# A minibinder on the strand and helix of gluconate 5-dehydrogenase

The binder covered a patch of gluconate 5-dehydrogenase from Pseudomonadota where a β-strand lies beside a largely hydrophobic helix, with charged loops at one end. All structures and binding effects here were computed rather than measured.

Target sequence: MAPRNRGKIVSIGSVMSKLGRPTIVPYTATKGAVALMTQGLAAELGKHNIQVNAIGPGYIVTELNKALIADETFSNWVKSRTPAGRWGETSELIGAAIFLSSEASDYVSGHLLMVDGGLTSVV

Starting binder, 64 residues: MTIIFEPPRMPPEATRAVYRLLEEFINGLLEDGEYELETDSPDYVVRAVKEGDVLTIRIPRRNQ

Predicted complex (target, then binder):
Amino acid sequence: MAPRNRGKIVSIGSVMSKLGRPTIVPYTATKGAVALMTQGLAAELGKHNIQVNAIGPGYIVTELNKALIADETFSNWVKSRTPAGRWGETSELIGAAIFLSSEASDYVSGHLLMVDGGLTSVV
Amino acid sequence: MTIIFEPPRMPPEATRAVYRLLEEFINGLLEDGEYELETDSPDYVVRAVKEGDVLTIRIPRRNQ
């Protein structure tokens, strides 16, 4: 047990993997809810030296979405919507997760970090 | 998916083990259960519990 109740809570969005088909509208609503929950928990748990943050992934290559990746029409749509012009890799989420779980982020709390190749930065 | 670290500081010697654990978790390849992983130091061990979409990680000193 840590004497100061220090901890890290990191949430990662799972809408894409749960449905097997990412959509802009449900993803946007889920992002809003995650952001509000993250802020509320961070405010509540900060006195215990617990940081609460979230990662908002863009379109990431996983085993669970192989069929979507193989769908050329959908994959081309993903690439055209994403400023990086490509699907992301899970390794690109792991660095963010390590940062948010380590002492390097002790002053970062209540934040939704988008790891999405710029997807949510365009209208 | 949720990752919970207790205690909060990840010693540098645990980074490689945690990276591999997170890789399996994020890829959906980590099954529910309990895990114990060696670190780059004999002083630390990674202990984790996966229950559904929640992964709880502790990095105790080995004598704990």

The binder's first strand ran antiparallel to the target's, its M1, I3 and F5 making backbone hydrogen bonds to I12, V10 and K8. The following loop passed the target's R6 and E103, and the binder's first helix lay against target T90, L93, I94 and I98.

## I3Q/R9E/L22Q

Binder I3 paired with target V10, R9 formed a salt bridge to target E103 near R6, and L22 rested on target I94. With these swaps introduced, predicted affinity fell sharply, and the binder could not be placed reliably. Polar groups at hydrophobic sites and an acid facing E103 could each have contributed.

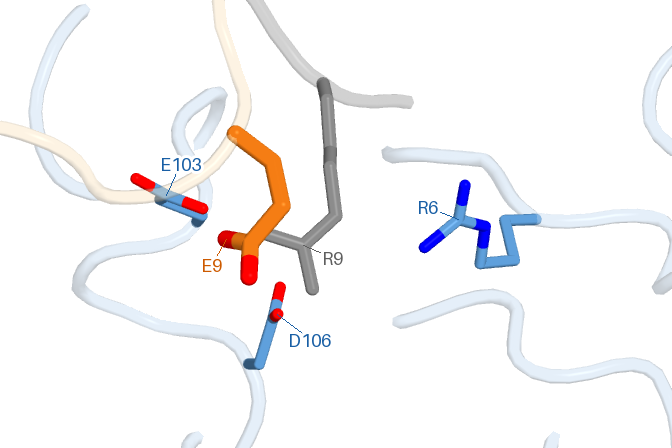
R9E laid onto the earlier pose, with the old side chain gray, the new one orange and target R6, E103 and D106 blue. Dashes in these pictures mark polar contacts in a single prediction; some don't hold up in repeat predictions, and the text doesn't count them.

## F5Q/P7Q/M10L

Binder F5 lay against target S101, while in the loop P7 grazed target A2 and R6, and M10 met target I98. Carrying these swaps, the binder formed a far weaker predicted interaction than the working design. No dependable pose emerged, leaving the cause open.

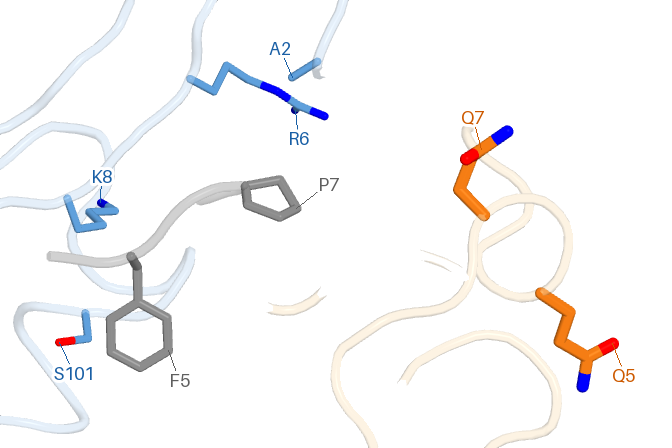
F5Q/P7Q laid onto the earlier pose, near target A2, R6, K8 and S101.

## P8Y/M10N/N27S

The binder's P8 sat on target R6 and G7, M10 on I98, and the helix residue N27 on T90. This variant was predicted to keep about the same affinity and was not retained. Y8 reached target R6 and E103, N10 moved to S102, and S27 only brushed T90, so new contacts may have offset lost ones.

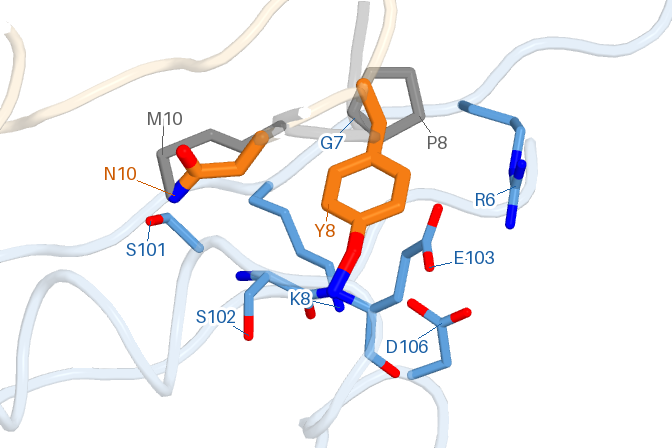
P8Y/M10N among target residues including R6, S102 and E103.

## F5L/R9D

Binder F5 had paired with target K8 and touched S101, while R9 bridged to E103. With both swaps introduced, computed affinity fell and the pose became uncertain. As with the earlier glutamate, repulsion from target E103 was plausible, though the leucine may have shared the blame.

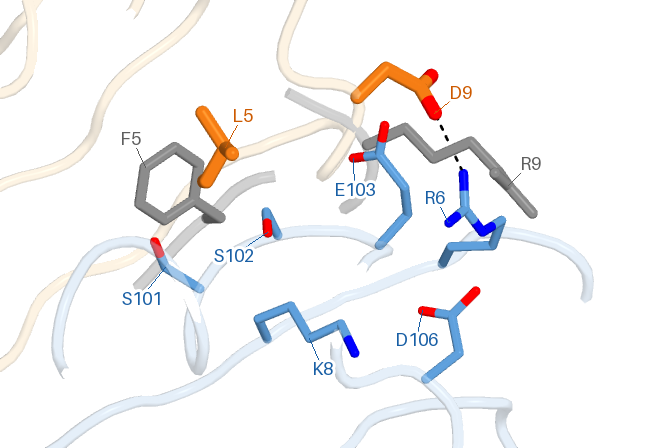
F5L/R9D near target K8, S101, E103 and D106.

## I3A/M10G/E23Y

Binder I3 paired with target V10, M10 covered I98, and E23 leaned from the helix onto I94. The resulting interaction was modelled as much weaker than the working design's, with no reliable placement. Trimming nonpolar side chains may have removed support from the strand and loop.

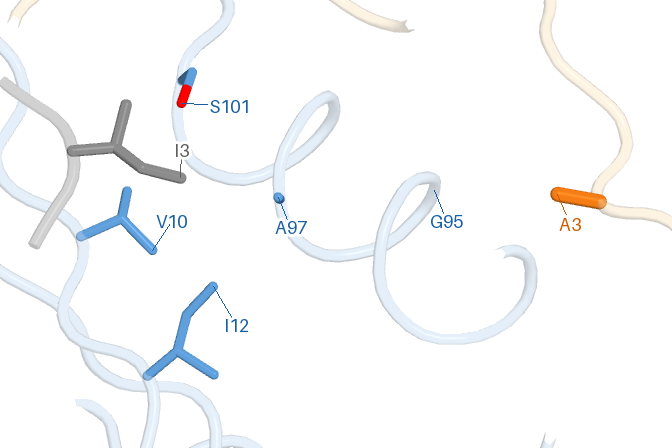
I3A laid onto the earlier pose, near target V10, I12 and A97.

## I4L/F5W

These neighbours on the binder's strand touched target I9 and S101, respectively. The variant was predicted to lose affinity. Its pose was too uncertain for contacts to explain why, although the larger ring might have crowded the paired strands.

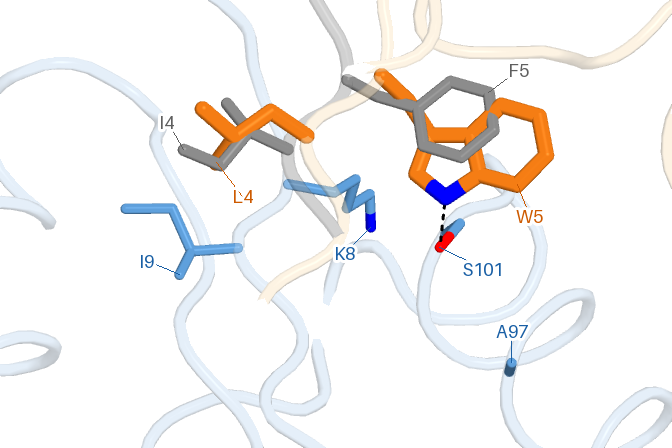
I4L/F5W beside target K8, I9, A97 and S101.

## P7G/F25W

Binder P7 only skimmed target A2 and R6, and F25, in the helix, had no consistent partner on the target. With these swaps introduced, predicted affinity rose, and this became the working design. G7 made a backbone hydrogen bond to target R6, while W25 lightly touched I12. Glycine has the amide hydrogen and flexibility that proline lacks, which probably let the strand pairing extend, but neither swap was tested alone.

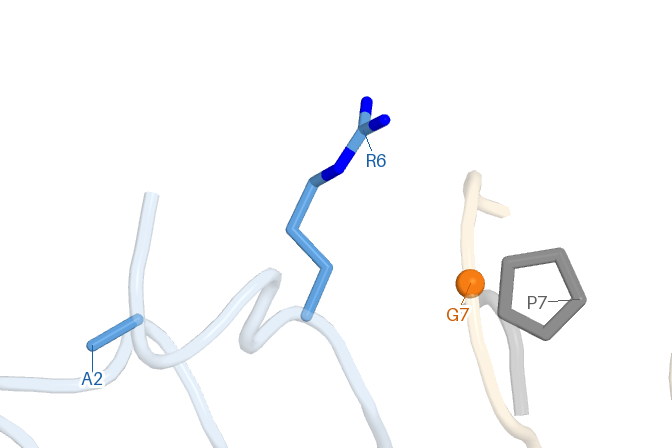
P7G beside target A2 and R6.

## Y19R/P60V

Binder Y19 lay across target I94 and I98, whereas P60, in a loop, made no lasting target contact. Carrying both swaps, the binder roughly matched the working design in predicted strength, and neither was kept. R19 covered the same isoleucines, and binder V18 joined it on I98. Arginine's aliphatic stem apparently stood in for the ring.

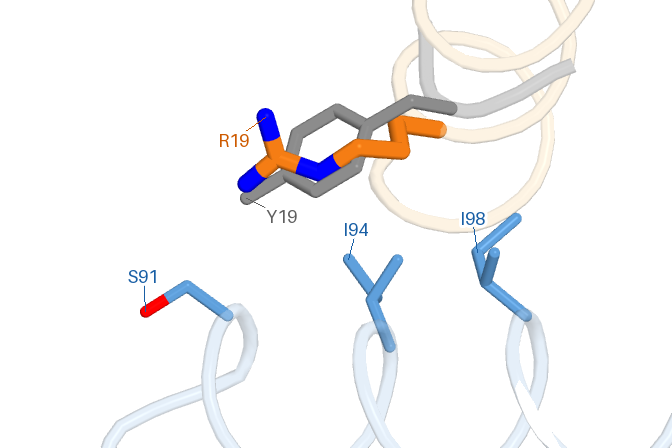
Y19R with target S91, I94 and I98.

## P8S/M10I/N27Q

In the working design, P8 rested on target R6, M10 grazed I98, S101 and S102, and N27 brushed T90. The variant was predicted to lose a great deal of affinity. Yet S8 gained a backbone bond to target E103, I10 settled on S101, and Q27 skimmed E63, L64 and T90. These contacts did not account for the loss.

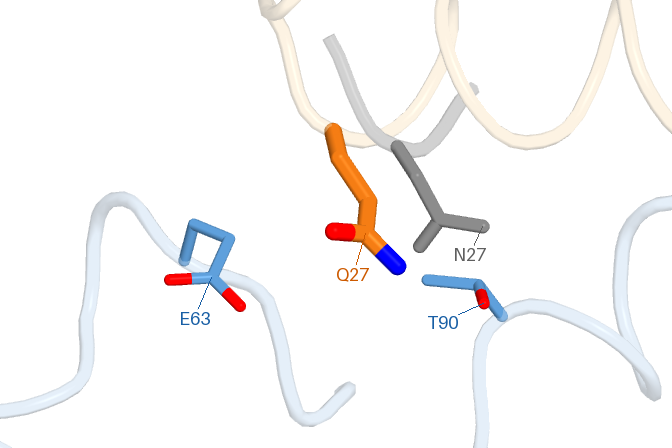
N27Q near target E63 and T90.

## I4K/R9L/I26V

Binder I4 now only grazed target K8. R9 touched target E103, hydrogen-bonded to N49 and Q51 and formed a salt bridge with D106, while I26 nestled against T90, L93 and I94. With these swaps introduced, computed affinity fell steeply. K4 stayed peripheral, L9 kept only its contact with E103, and V26 scarcely reached T90 and I94. Lost polar bonds and looser helix packing were both likely costs.

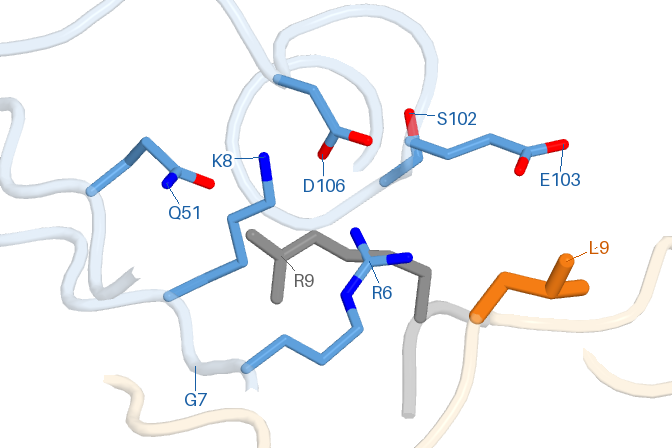
R9L among target residues including K8, Q51, E103 and D106.

## I3W/G7W/P8Q

Binder I3 and G7 made backbone bonds to target V10 and R6, and P8 also leaned on R6. Carrying these swaps, the binder was expected to bind far more weakly. W3 spread over target V10, I12 and A97 and hydrogen-bonded to S101, and Q8 bonded to N49, but W7 lost the backbone bond to R6. The added contacts perhaps could not repay shorter pairing or crowding.

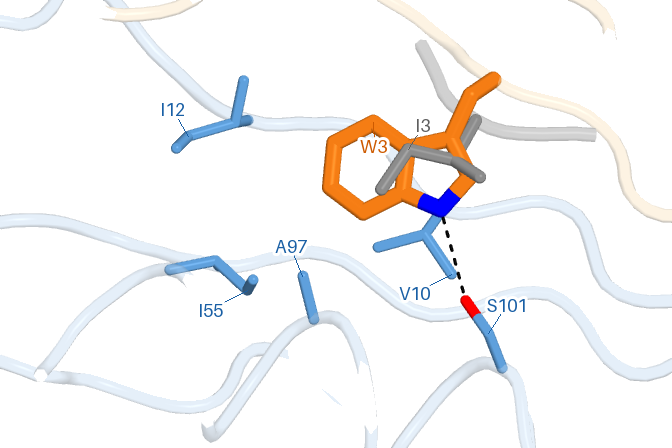
I3W with target V10, I12, I55, A97 and S101.

## I3L/P8S/T15L

Binder I3 paired with and pressed against target V10, P8 touched R6, and T15, in the helix, met I98. This variant was predicted to gain affinity and became the working design. L3 kept the backbone bond, S8 stayed on R6, and L15 only grazed I98. The binder's unchanged M10 now lay against target S101 and made a backbone hydrogen bond to E103. The loop may have seated better, though P8S had also appeared in a losing design and could not claim the credit alone.

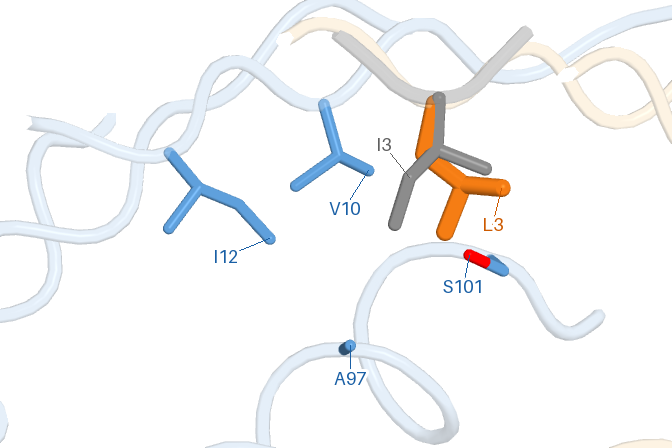
I3L with target V10, I12, A97 and S101.

## F5W/R9L

Binder F5 lay against target K8 and S101, and R9 again bridged to E103. With these swaps introduced, modelled affinity dropped sharply. W5 preserved the old contacts, but L9 left the target, and the binder's S8 and M10 lost their packing. Removing a polar anchor seemed to loosen the whole loop.

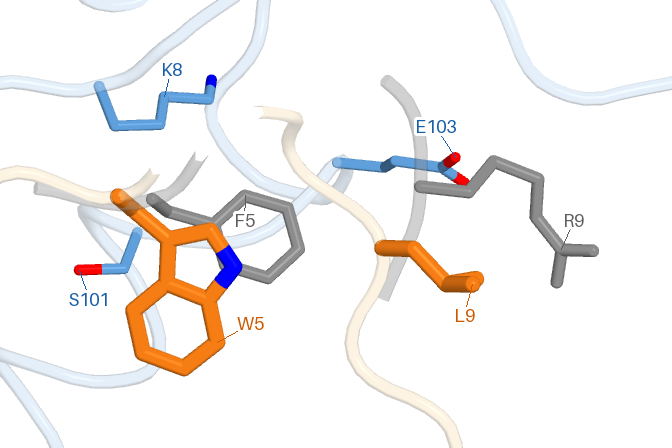
F5W/R9L near target K8, S101 and E103.

## I4V/D53R

Binder I4 made only glancing contact with target K8, and the loop residue D53 had no regular target partner. The predicted interaction about matched that of the working design, which stayed unchanged. V4 still brushed K8 and R53 found no partner, so presumably little changed at the interface.

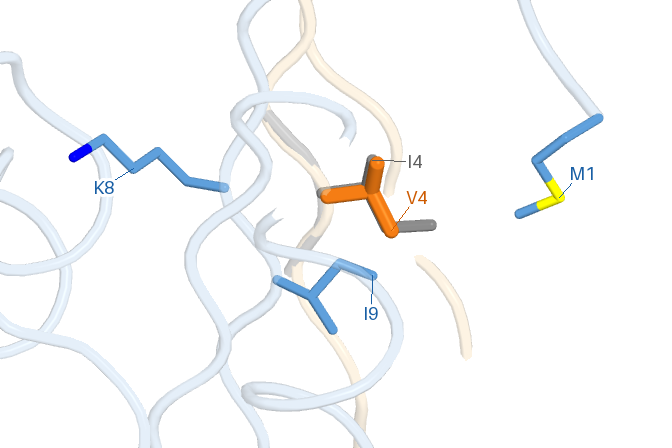
I4V near target M1, K8 and I9.

## F5A/R9N

Binder F5 paired with target K8 and touched S101, and R9 held the salt bridge to E103. The variant was predicted to keep roughly the same affinity and was not carried forward. A5 retained those strand contacts. N9 hardly reached E103, but binder S8 gained hydrogen bonds to target R6 and the E103 backbone, possibly compensating. Neither the ring nor the salt bridge appeared indispensable here.

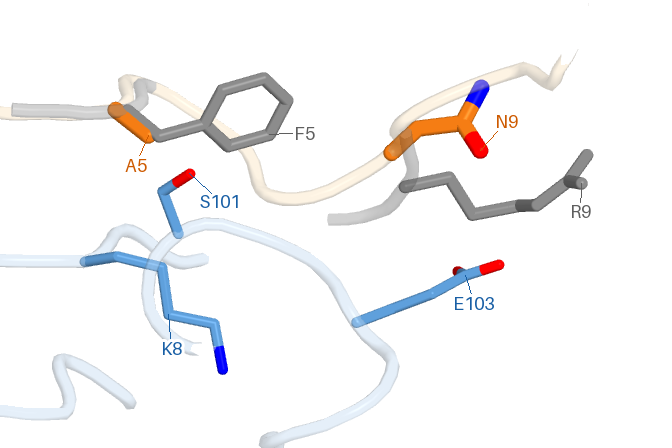
F5A/R9N near target K8, S101 and E103.

## L3I/G7P/Y19R

Binder L3 and G7 paired with target V10 and R6, while Y19 covered I94 and I98. With these swaps introduced, predicted affinity fell a long way. I3 and R19 kept their partners, but P7 lost the backbone bond and binder S8 slipped off R6. Since I3 and R19 had been tolerated together earlier, proline was the likeliest cause.

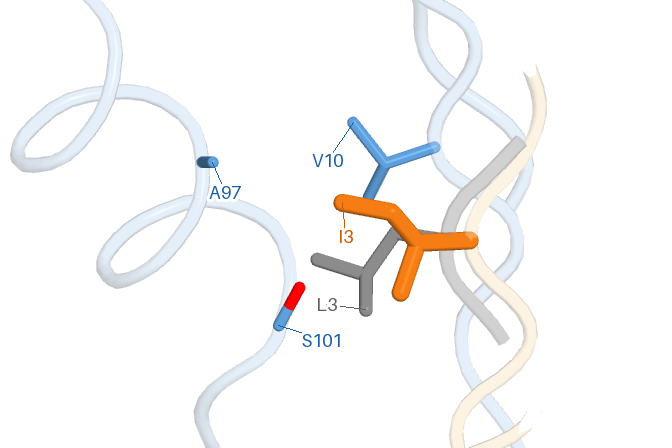
L3I beside target V10, A97 and S101.

## M1L/M10N/I26H

Binder M1 paired with target I12, M10 engaged S101 through E103, and I26 sat among I12, T90, L93 and I94. Carrying these swaps, the binder formed a much weaker computed interaction. L1 kept the pairing and N10 bonded to the target's S101 backbone, but H26 lost I12 and I94. M10N had been tolerated once, which pointed, without proof, to the polar histidine in a hydrophobic site.

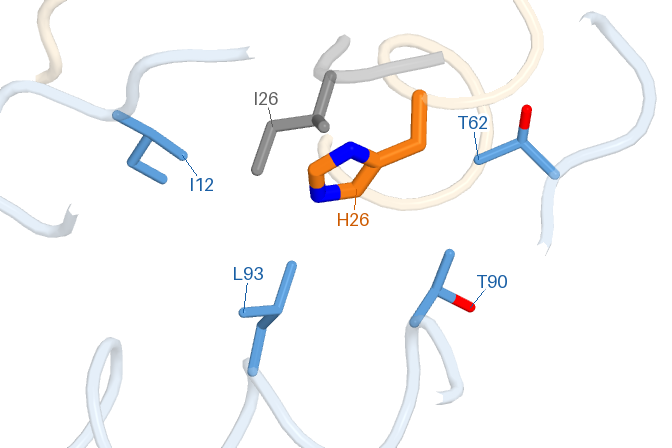
I26H near target I12, T62, T90 and L93, with the old binder laid onto the new pose.

## I3L/P7G/P8S/T15L/F25W

The best design carried these swaps. Its interface was modelled with confidence, and it was predicted to bind far better than the starting binder.

Final sequence: MTLIFEGSRMPPEALRAVYRLLEEWINGLLEDGEYELETDSPDYVVRAVKEGDVLTIRIPRRNQ

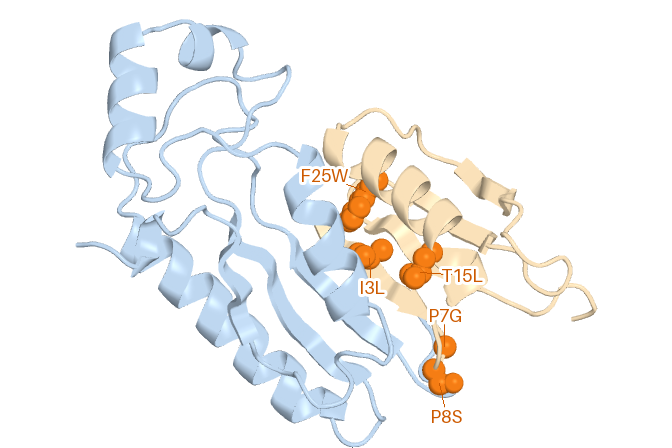
The final complex, with the target pale blue, the binder pale orange and side chains that differ from the start as orange spheres.

The predictions favored a binder whose positions 1, 3, 5 and 7 paired through the backbone with target I12, V10, K8 and R6. That meant a medium aliphatic residue at 3, phenylalanine or alanine at 5, and glycine at 7. In the loop they favored arginine or asparagine at 9, near target E103, with serine at 8 and methionine at 10 in the best design. On the helix they favored nonpolar surface at 19 and 22 over the target's isoleucines, and isoleucine at 26 against T90, L93 and I94, with W25 beside it on target I12.

Designs were predicted to fare worse with proline restored at 7, tryptophan at 3, 5 or 7, an acid or leucine at 9, or a smaller or polar residue at 26. Because every design combined swaps, each of these preferences remained an inference.